# An antibody Fv against Salmonella SsaU

## The starting design on the target's helices

The starting design was an antibody Fv that sat on a largely helical face of SsaU, a secretion system apparatus protein from Salmonella enterica. All structures and binding effects described here were predicted by computation, not measured.

Target sequence: MKTRRREMQSEIQSGSLAQSVKQSVAVVRNPTHIAVCLGYHPTDMPIPRVLEKGSDAQANYIVNIAERNCIPVVENVDLARSLFFEVERGR

Starting design: VH: QVQLEQSGAEVKKPGSSVKVSCKASGPNFDKFGISWVRQAPGQGLEWMGRIKLSDGTTNYAQKFQGRVTFTADKSTATSYMELRSLKSEDTAVYYCARSMSTVSAGDIGVWGLGTTVTVSS VL: DIVMTQSPLSLPVIPGEPASISCRSSQSLLYDGGPPFLDWYLQKPGQSPQLLIYLVSFRESGVPDRFSGSGSGTDFTLTISRVEAEDVGVYYCLQGNLNPPATFGGGTKLEIK

Computed backbone of the complex, before any changes:
């Protein structure tokens, strides 16, 4: 938990998290708690993957970047929880 | 490009109410929040609150809680700010402005030209 | 409510020189795991405010790269690397949380010496 938080802070400072969000086809969220970035491309990424995920302040950052870049943000509490807790980043 | 058109200037008496309109044009106008910010003559900016257009959720600054109401009409892309029980201290320019995100009161990327409200006896 | 205190109140500068504007919050802004909702706005004389910086350090589209934002916790800074005449106006920081409600700083007037 502490190590992942430091990794995310570094990714925010370097801009890599914002780029991952920009490459998402959708963000699935549980309002104010969870946000999960999904990647998919019929040729390059034919199976949907979790590109990034975050909770609390990280989730709000992900959603802000997504909304600024016109990436769909979908509220689905059960799906957001399933993806966040049961699917590893990169999968 | 999103643009915000505000209703014209108003002169009001103390104790009355004012309702300022803000019409949005452009793409995705209903995905984000409309913030209301005022500026008294010679003073700084004061955040009043915001309304999320997708579901009508409102957040009010504590100073205005109970005195202000935000509403929206999605069919006309228009939001409204009604301020009641006006006092001379409410004399200000009232801006509507669009937040570029629903999770924040900030990131206010598009601003109206302002509506001057003058409250005098 | 979170009080945002800007300094200086007035900032006379010589064109071509750097300028810095400080914004301090009365309590730590939430930054654990992400940048806080901290923005900078410029209000040029006779105009509506315009966004310069959002999320502490992200530059709004069309804003020159001589503007940069930094900071964390309670202390935030807007830096202009080389002030130009069109930069004149009043600068405001905003902490953009919904709860506690968003609050603006008091403003910093940038003037040409």
């Amino acid at each position: 938990m502490k190590t992942r938080r430091r990794e995310m802070q570094s990714e925010i400072q370097s801009g890599s998290l914002a780029q991952s969000v920009k490459q998402s086809v959708a963000v699935v969220r549980n309002p104010t708690h969870i946000a999960v970035c999904l990647g998919y491309h019929p040729t390059d990424m034919p199976i949907p993957r979790v590109l990034e995920k975050g909770s609390d302040a990280q989730a709000n950052y992900i959603v802000n970047i997504a909304e600024r870049n016109c990436i769909p943000v979908v509220e689905n509490v059960d799906l957001a929880r399933s993806l966040f807790f049961e699917v590893e980043r990169g999968r | 490009q999103v643009q915000l058109e505000q209703s014209g200037a108003e002169v009001k008496k103390p104790g009355s109410s004012v309702k300022v309109s803000c019409k949005a044009s452009g793409p995705n106008f209903d995905k984000f929040g409309i913030s209301w910010v005022r500026q008294a003559p010679g003073q700084g900016l004061e955040w009043m609150g915001r309304i999320k257009l997708s579901d009508g959720t409102t957040n009010y600054a504590q100073k205005f809680q109970g005195r202000v109401t935000f509403t929206a009409d999605k069919s006309t892309a228009t939001s409204y700010m009604e301020l009641r029980s006006l006092k001379s201290e409410d004399t200000a320019v009232y801006y509507c402005a669009r937040s570029m995100s629903t999770v924040s009161a900030g990131d206010i990327g598009v601003w109206g030209l302002g509506t001057t409200v003058t409250v005098s006896s | 409510d979170i009080v945002m205190t800007q300094s200086p109140l007035s900032l006379p500068v010589i064109p071509g020189e750097p300028a810095s504007i400080s914004c301090r919050s009365s309590q730590s802004l939430l930054y654990d795991g992400g940048p806080p909702f901290l923005d900078w706005y410029l209000q040029k004389p006779g105009q509506s405010p315009q966004l310069l910086i959002y999320l502490v350090s992200f530059r709004e589209s069309g804003v020159p790269d001589r503007f940069s934002g930094s900071g964390s916790g309670t202390d935030f800074t807007l830096t202009i690397s080389r002030v130009e005449a069109e930069d004149v106006g009043v600068y405001y920081c905003l902490q953009g949380n919904l709860n506690p409600p968003a609050t603006f700083g008091g403003g910093t007037k940038l003037e040409i010496k």

Heavy-chain residues carry the prefix H:, light-chain residues L:, and target residues none. Numbering is sequential along each chain and follows no antibody scheme.

CDR-H3 lay along the target helix from Asn60 to Arg68, while CDR-L2 covered Tyr61, Asn64 and Ile65. CDR-L1 reached across to Arg5 and Ile12. Salt bridges joined H:Asp107 and L:Glu60 to Arg68, and L:Asp32 to Arg5.

## CDR-H3 and the surroundings of Arg68

Trial 1 changed H:Met100 to Gln, H:Ser101 to Thr and H:Val103 to Ile. The methionine had rested on Arg68, the serine had touched Asn64 and hydrogen-bonded to Glu67, and the valine had covered Asn60, Val63 and Asn64. In silico, the combination should raise affinity, and it became the running best. Those contacts persisted, while L:Asp32 gained a backbone hydrogen bond to Arg5 and L:Phe58 reached Ile12. Slightly larger side chains at H:101 and H:103 may have fitted more snugly, though no single replacement could be credited.

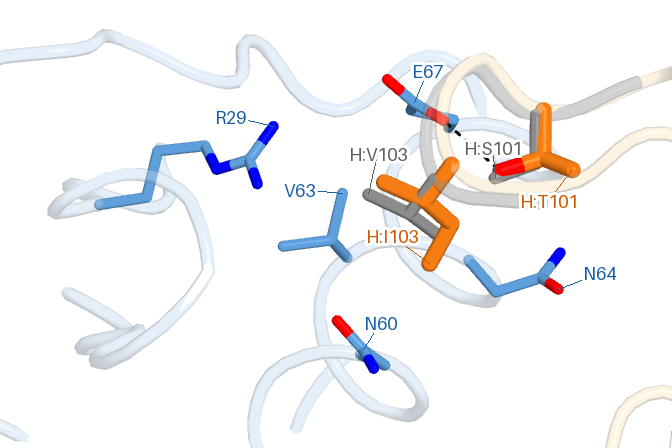
H:Val103 to Ile and H:Ser101 to Thr near Asn60, Val63, Asn64 and Glu67, with old side chains gray, new ones orange and target residues blue. These views use one predicted model apiece and draw its polar contacts as dashes; only those that persist from model to model count as bonds in the text.

Trial 2 changed H:Asp107 to Ser and the framework residue L:Tyr54 to Arg. The aspartate had bonded to Asn64 and Arg68, and the tyrosine had leaned on Arg68 and hydrogen-bonded to it. The pair likely disfavored complex formation strongly, and no reliable pose emerged. Removing a negative charge and adding a positive one beside Arg68 plausibly turned attraction into repulsion.

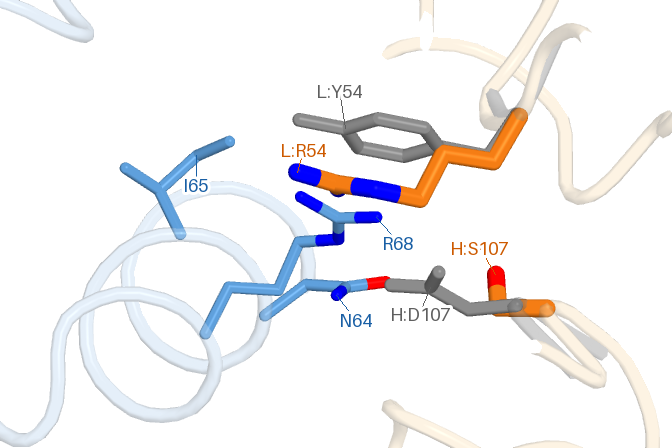
L:Tyr54 to Arg and H:Asp107 to Ser, laid onto the earlier pose beside Asn64, Ile65 and Arg68.

Trial 3 changed H:Asn28 to Trp, H:Asp107 to Arg and L:Gly33 to Tyr. Besides the aspartate's bonds, these positions had offered a faint contact with Cys70 and the glycine's backbone hydrogen bond to Gln58. These replacements were predicted to disfavor binding severely, and the binder could not be placed with confidence. Charge reversal beside Arg68 or crowding by either new ring could have been responsible.

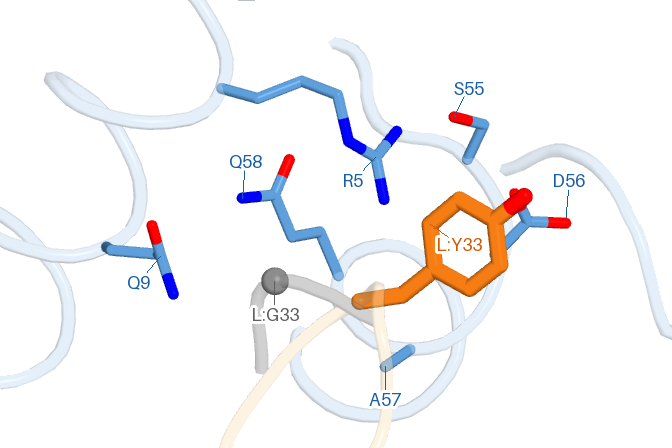
L:Gly33 to Tyr, laid onto the earlier pose near Arg5, Gln9, Ala57 and Gln58.

## Side chains along Asn60, Tyr61 and Asn64

Trial 4 changed L:Phe37 to Ser and L:Leu55 to Val. The phenylalanine had lain against Asn60, and the leucine against Tyr61 and Asn64. In silico, the pair should lower affinity sharply. No dependable arrangement was found, perhaps because both shorter side chains left gaps along the helix.

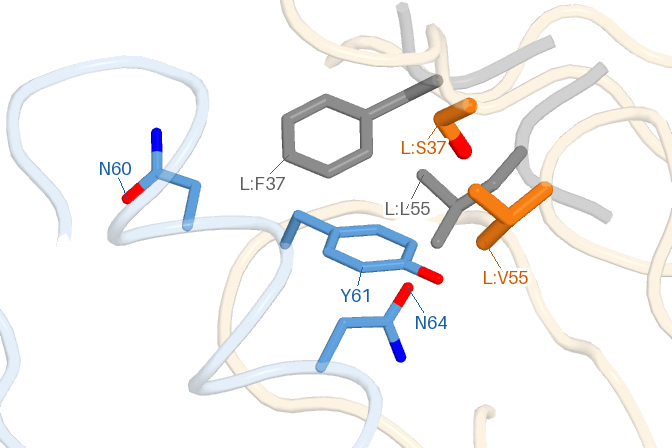
L:Leu55 to Val and L:Phe37 to Ser beside Asn60, Tyr61 and Asn64.

Trial 5 changed only L:Leu55 to Tyr, at the same contact with Tyr61 and Asn64. This likely disfavored complex formation by a wide margin, and the pose became uncertain. The site seemed to suit leucine's size and shape, with little room for a rigid ring.

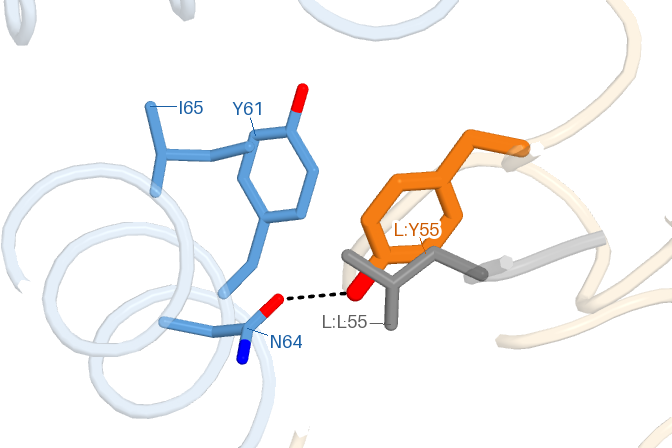
L:Leu55 to Tyr beside Tyr61, Asn64 and Ile65.

Trial 6 changed H:Gln100, which rested on Arg68, to Leu. The replacement was predicted to disfavor binding and gave no trustworthy pose. Methionine and glutamine had both made this contact, so a long, flexible side chain may have followed the arginine better than a shorter, branched one.

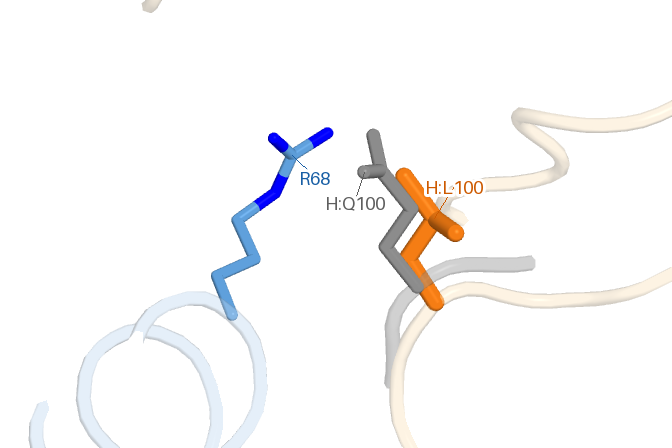
H:Gln100 to Leu beside Arg68.

Trial 7 changed H:Ile103 to Thr and L:Tyr54 to Lys. The isoleucine had covered Asn60, Val63 and Asn64, and the tyrosine had held Arg68. In silico, these should lower affinity greatly, and the complex had no well-defined pose. Threonine offered less nonpolar surface to Val63, and lysine brought positive charge toward Arg68; either could have mattered.

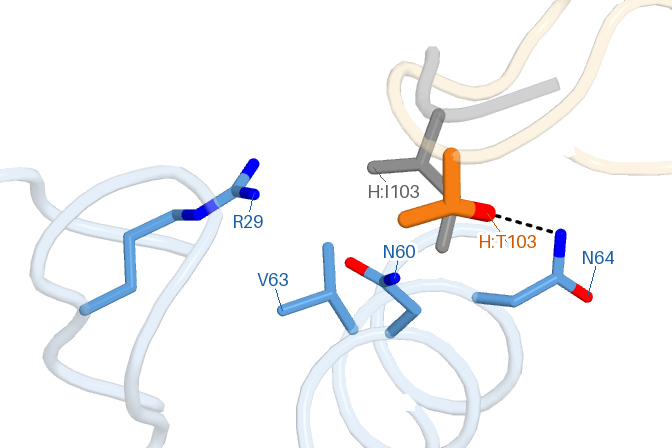
H:Ile103 to Thr among Arg29, Asn60, Val63 and Asn64.

## CDR-L1 between Arg5 and Ala57

Trial 8 changed L:Tyr31, which touched Ala57, to Leu. This likely favored complex formation strongly, and the variant became the running best. Leucine kept the same partner, so the contacts alone did not explain the gain. A compact aliphatic side chain may simply have fitted better against alanine's methyl group.

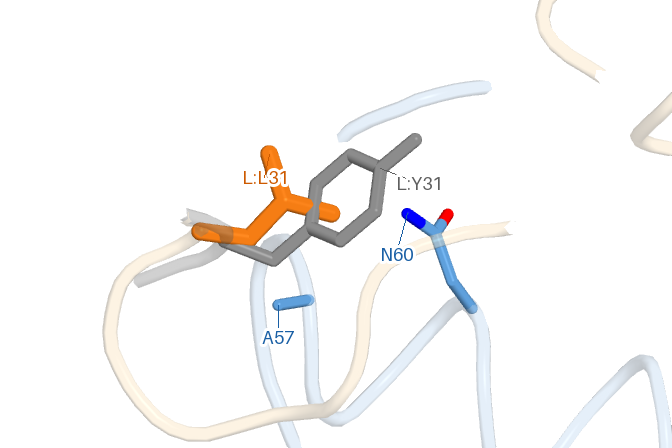
L:Tyr31 to Leu near Ala57 and Asn60.

Trial 9 changed L:Asp32 to His and L:Leu55 to Val. The aspartate had held Arg5 through a salt bridge and a backbone hydrogen bond, and the leucine had contacted Tyr61 and Asn64. The pair was predicted to disfavor binding heavily and yielded no credible pose. Histidine lacked the negative charge and valine the reach, but their effects could not be separated.

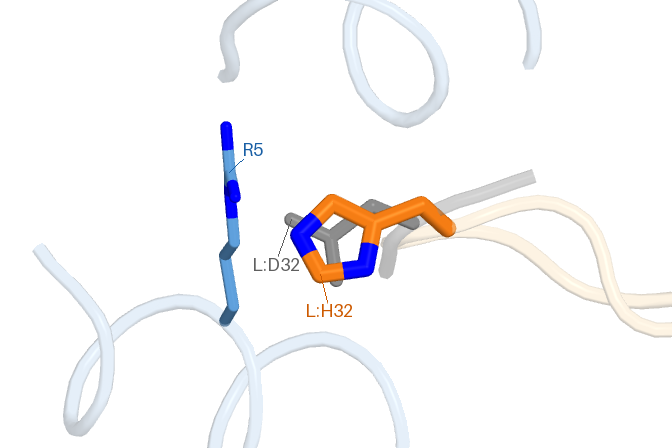
L:Asp32 to His beside Arg5.

Trial 10 changed L:Asp32 to Glu, keeping the charge that had paired with Arg5. In silico, this should lower affinity. The glutamate only grazed Arg5 and Ala57, and both bonds to Arg5 disappeared. Charge alone was apparently insufficient, as one extra methylene seemed to misplace the carboxylate.

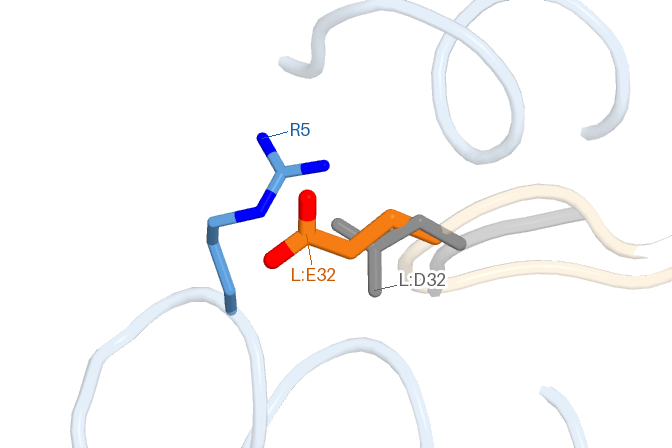
L:Asp32 to Glu beside Arg5.

Trial 11 changed H:Asn28 to Leu, L:Pro35 to Ile and L:Tyr54 to Asn. The asparagine had brushed Cys70, the proline had nestled against Ile12 and Tyr61, and the tyrosine had engaged Arg68. Together they likely disfavored complex formation strongly, leaving the binder's position unresolved. Losing proline's constraint on the loop or the ring beside Arg68 was a plausible cause.

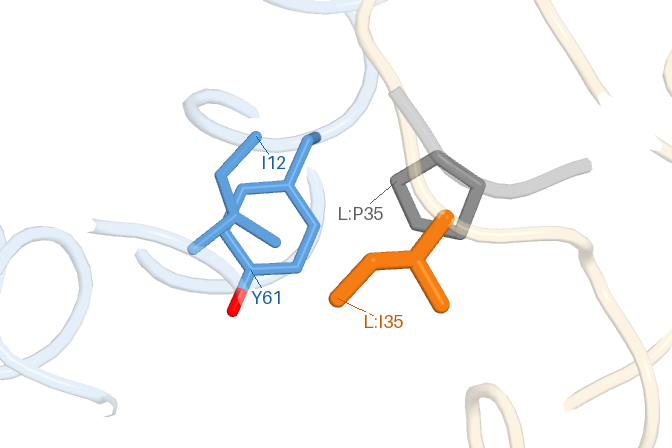
L:Pro35 to Ile beside Ile12 and Tyr61.

Trial 12 changed L:Gly34, which lay only lightly against Ile12 and Ala57, to Leu. This was predicted to disfavor binding severely, with no convincing pose. Sparse contacts evidently did not mean spare room: the loop may have needed glycine's small size or its freedom to adopt unusual backbone angles.

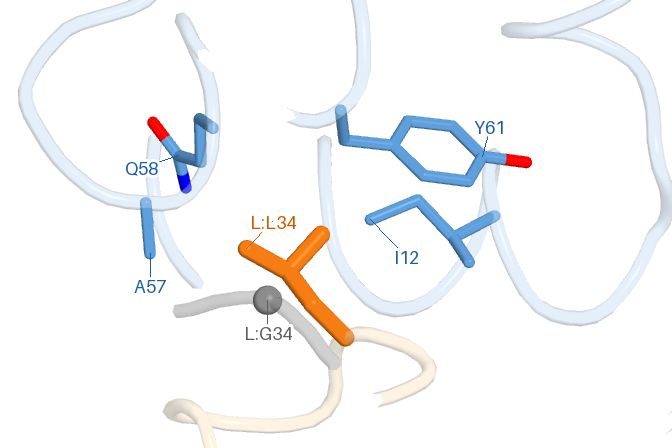
L:Gly34 to Leu among Ile12, Ala57, Gln58 and Tyr61.

## Both chains along Tyr61 to Arg68

Trial 13 returned H:Thr101 to Ser, where threonine had touched Asn64 and hydrogen-bonded to Glu67. In silico, this should lower affinity sharply. Serine kept only marginal contact with both. H:Ile103 also lost Asn64, L:Pro35 lost Tyr61, and L:Tyr54 lost its hydrogen bond to Arg68. Threonine's methyl group probably helped orient the hydroxyl and steady the wider interface.

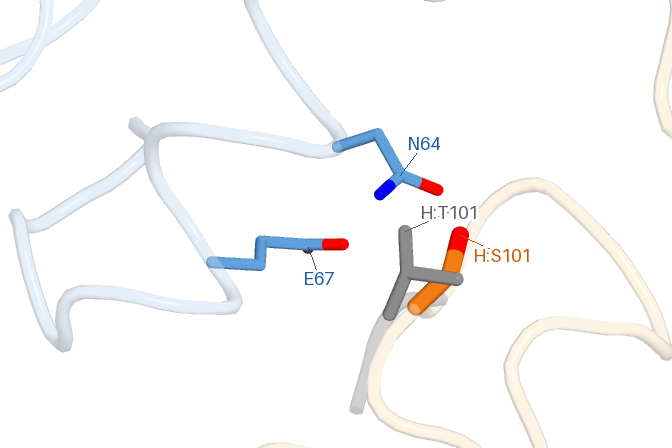
H:Thr101 to Ser beside Asn64 and Glu67.

Trial 14 changed L:Pro35 to Met and L:Phe58 to Ser, both of which had contacted Ile12 and Tyr61. The pair likely disfavored complex formation by a wide margin. Methionine retained only Ile12, and serine scarcely reached Tyr61. L:Leu31 lost Ala57, and the backbone hydrogen bonds of L:Asp32 to Arg5 and L:Gly33 to Gln58 vanished. This suggested that CDR-L1 had shifted, although either replacement could have contributed.

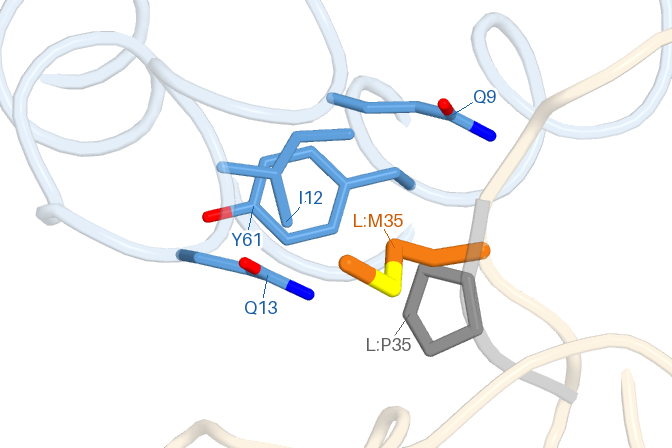
L:Pro35 to Met near Gln9, Ile12, Gln13 and Tyr61.

Trial 15 changed L:Tyr54 to Phe and L:Phe58 to Asn. The tyrosine had stacked against Arg68 and hydrogen-bonded to it, and the phenylalanine had covered Ile12 and Tyr61. These replacements were predicted to favor binding, and the variant became the running best. L:Phe54 gave up the hydrogen bond but touched both Ile65 and Arg68, while L:Asn58 hydrogen-bonded to Tyr61. H:Gln100 gained a backbone-to-backbone hydrogen bond with Arg68. H:Ile103 lost Asn64, and H:Asp107 lost its packing against Arg68 but kept the salt bridge. The ring at L:54 thus seemed to matter more than its hydroxyl, though neither replacement was tested alone.

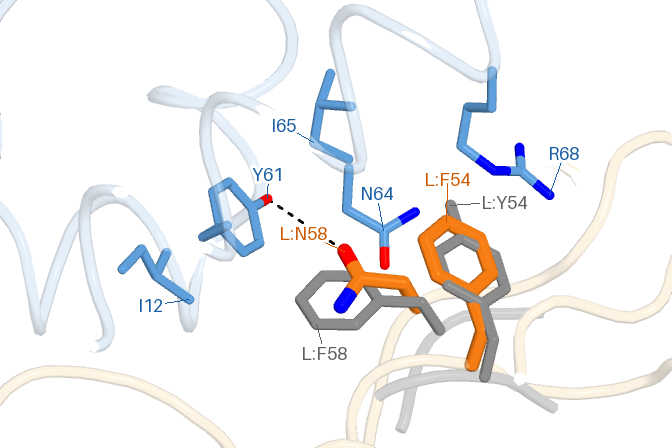
L:Tyr54 to Phe and L:Phe58 to Asn near Ile12, Tyr61, Ile65 and Arg68.

Trial 16 changed H:Gln100 to Ala and H:Asp107 to Ser. The glutamine had met Arg68 through packing and its backbone, and the aspartate had bonded to Asn64 and Arg68. In silico, the pair should lower affinity greatly. Alanine still touched Arg68 and serine still hydrogen-bonded to Asn64, but the backbone bond and salt bridge were gone, and H:Thr101 lost Asn64. A looser hold on Arg68 was the probable cause.

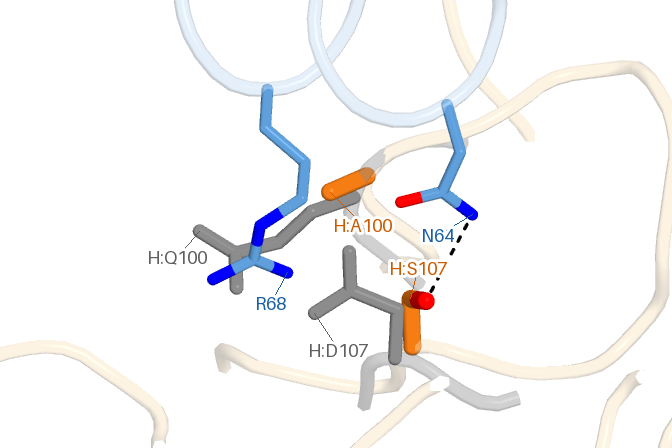
H:Gln100 to Ala and H:Asp107 to Ser beside Asn64 and Arg68.

Trial 17 changed L:Phe54 to Gln and L:Leu55 to Gly. Between them, the old residues had covered Tyr61, Asn64, Ile65 and Arg68. The pair likely disfavored complex formation strongly, and no reliable pose remained. Removing two adjacent hydrophobic side chains presumably left much of the helix unsupported.

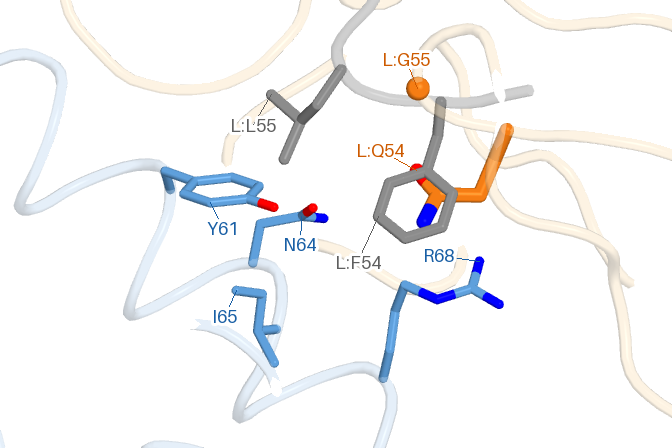
L:Phe54 to Gln and L:Leu55 to Gly along Tyr61, Asn64, Ile65 and Arg68.

## The interface as a whole

The overall best design came from trial 15 and carried H:Gln100, H:Thr101, H:Ile103, L:Leu31, L:Phe54 and L:Asn58. Its interface was modelled with confidence, and it was predicted to bind far better than the start.

Final design: VH: QVQLEQSGAEVKKPGSSVKVSCKASGPNFDKFGISWVRQAPGQGLEWMGRIKLSDGTTNYAQKFQGRVTFTADKSTATSYMELRSLKSEDTAVYYCARSQTTISAGDIGVWGLGTTVTVSS VL: DIVMTQSPLSLPVIPGEPASISCRSSQSLLLDGGPPFLDWYLQKPGQSPQLLIFLVSNRESGVPDRFSGSGSGTDFTLTISRVEAEDVGVYYCLQGNLNPPATFGGGTKLEIK

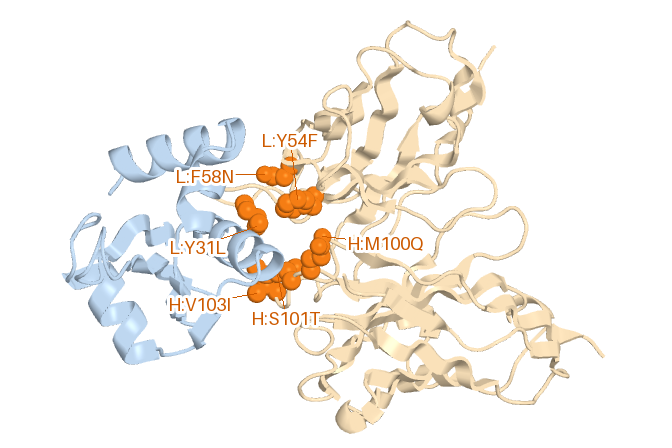
The whole final complex, with the target pale blue, the binder pale orange and side chains that differ from the start as orange spheres.

The predictions favored surrounding Arg68 with acids at H:107 and L:60, an aromatic ring at L:54 and a long, flexible side chain at H:100. Along the same helix, they favored threonine at H:101 for Asn64 and Glu67, and leucine at L:55 for Tyr61 and Asn64. The best design also kept H:Thr102 bonded to Glu67, H:Ile103 against Asn60 and Val63, L:Phe37 against Asn60, and L:Asn58 bonded to Tyr61. In CDR-L1, the preferred arrangement was leucine at L:31 against Ala57, aspartate at L:32 for Arg5, and the original Gly-Gly-Pro at L:33 to L:35.

The predictions argued against positive charge near Arg68, bulk at the loop's glycines and either a ring or a shorter side chain at L:55, although several of these changes were tried only in combination. Even conservative replacements, such as L:Asp32 to Glu and H:Thr101 to Ser, were disfavored, so this target appeared to need the exact length and shape of a side chain as much as its chemistry.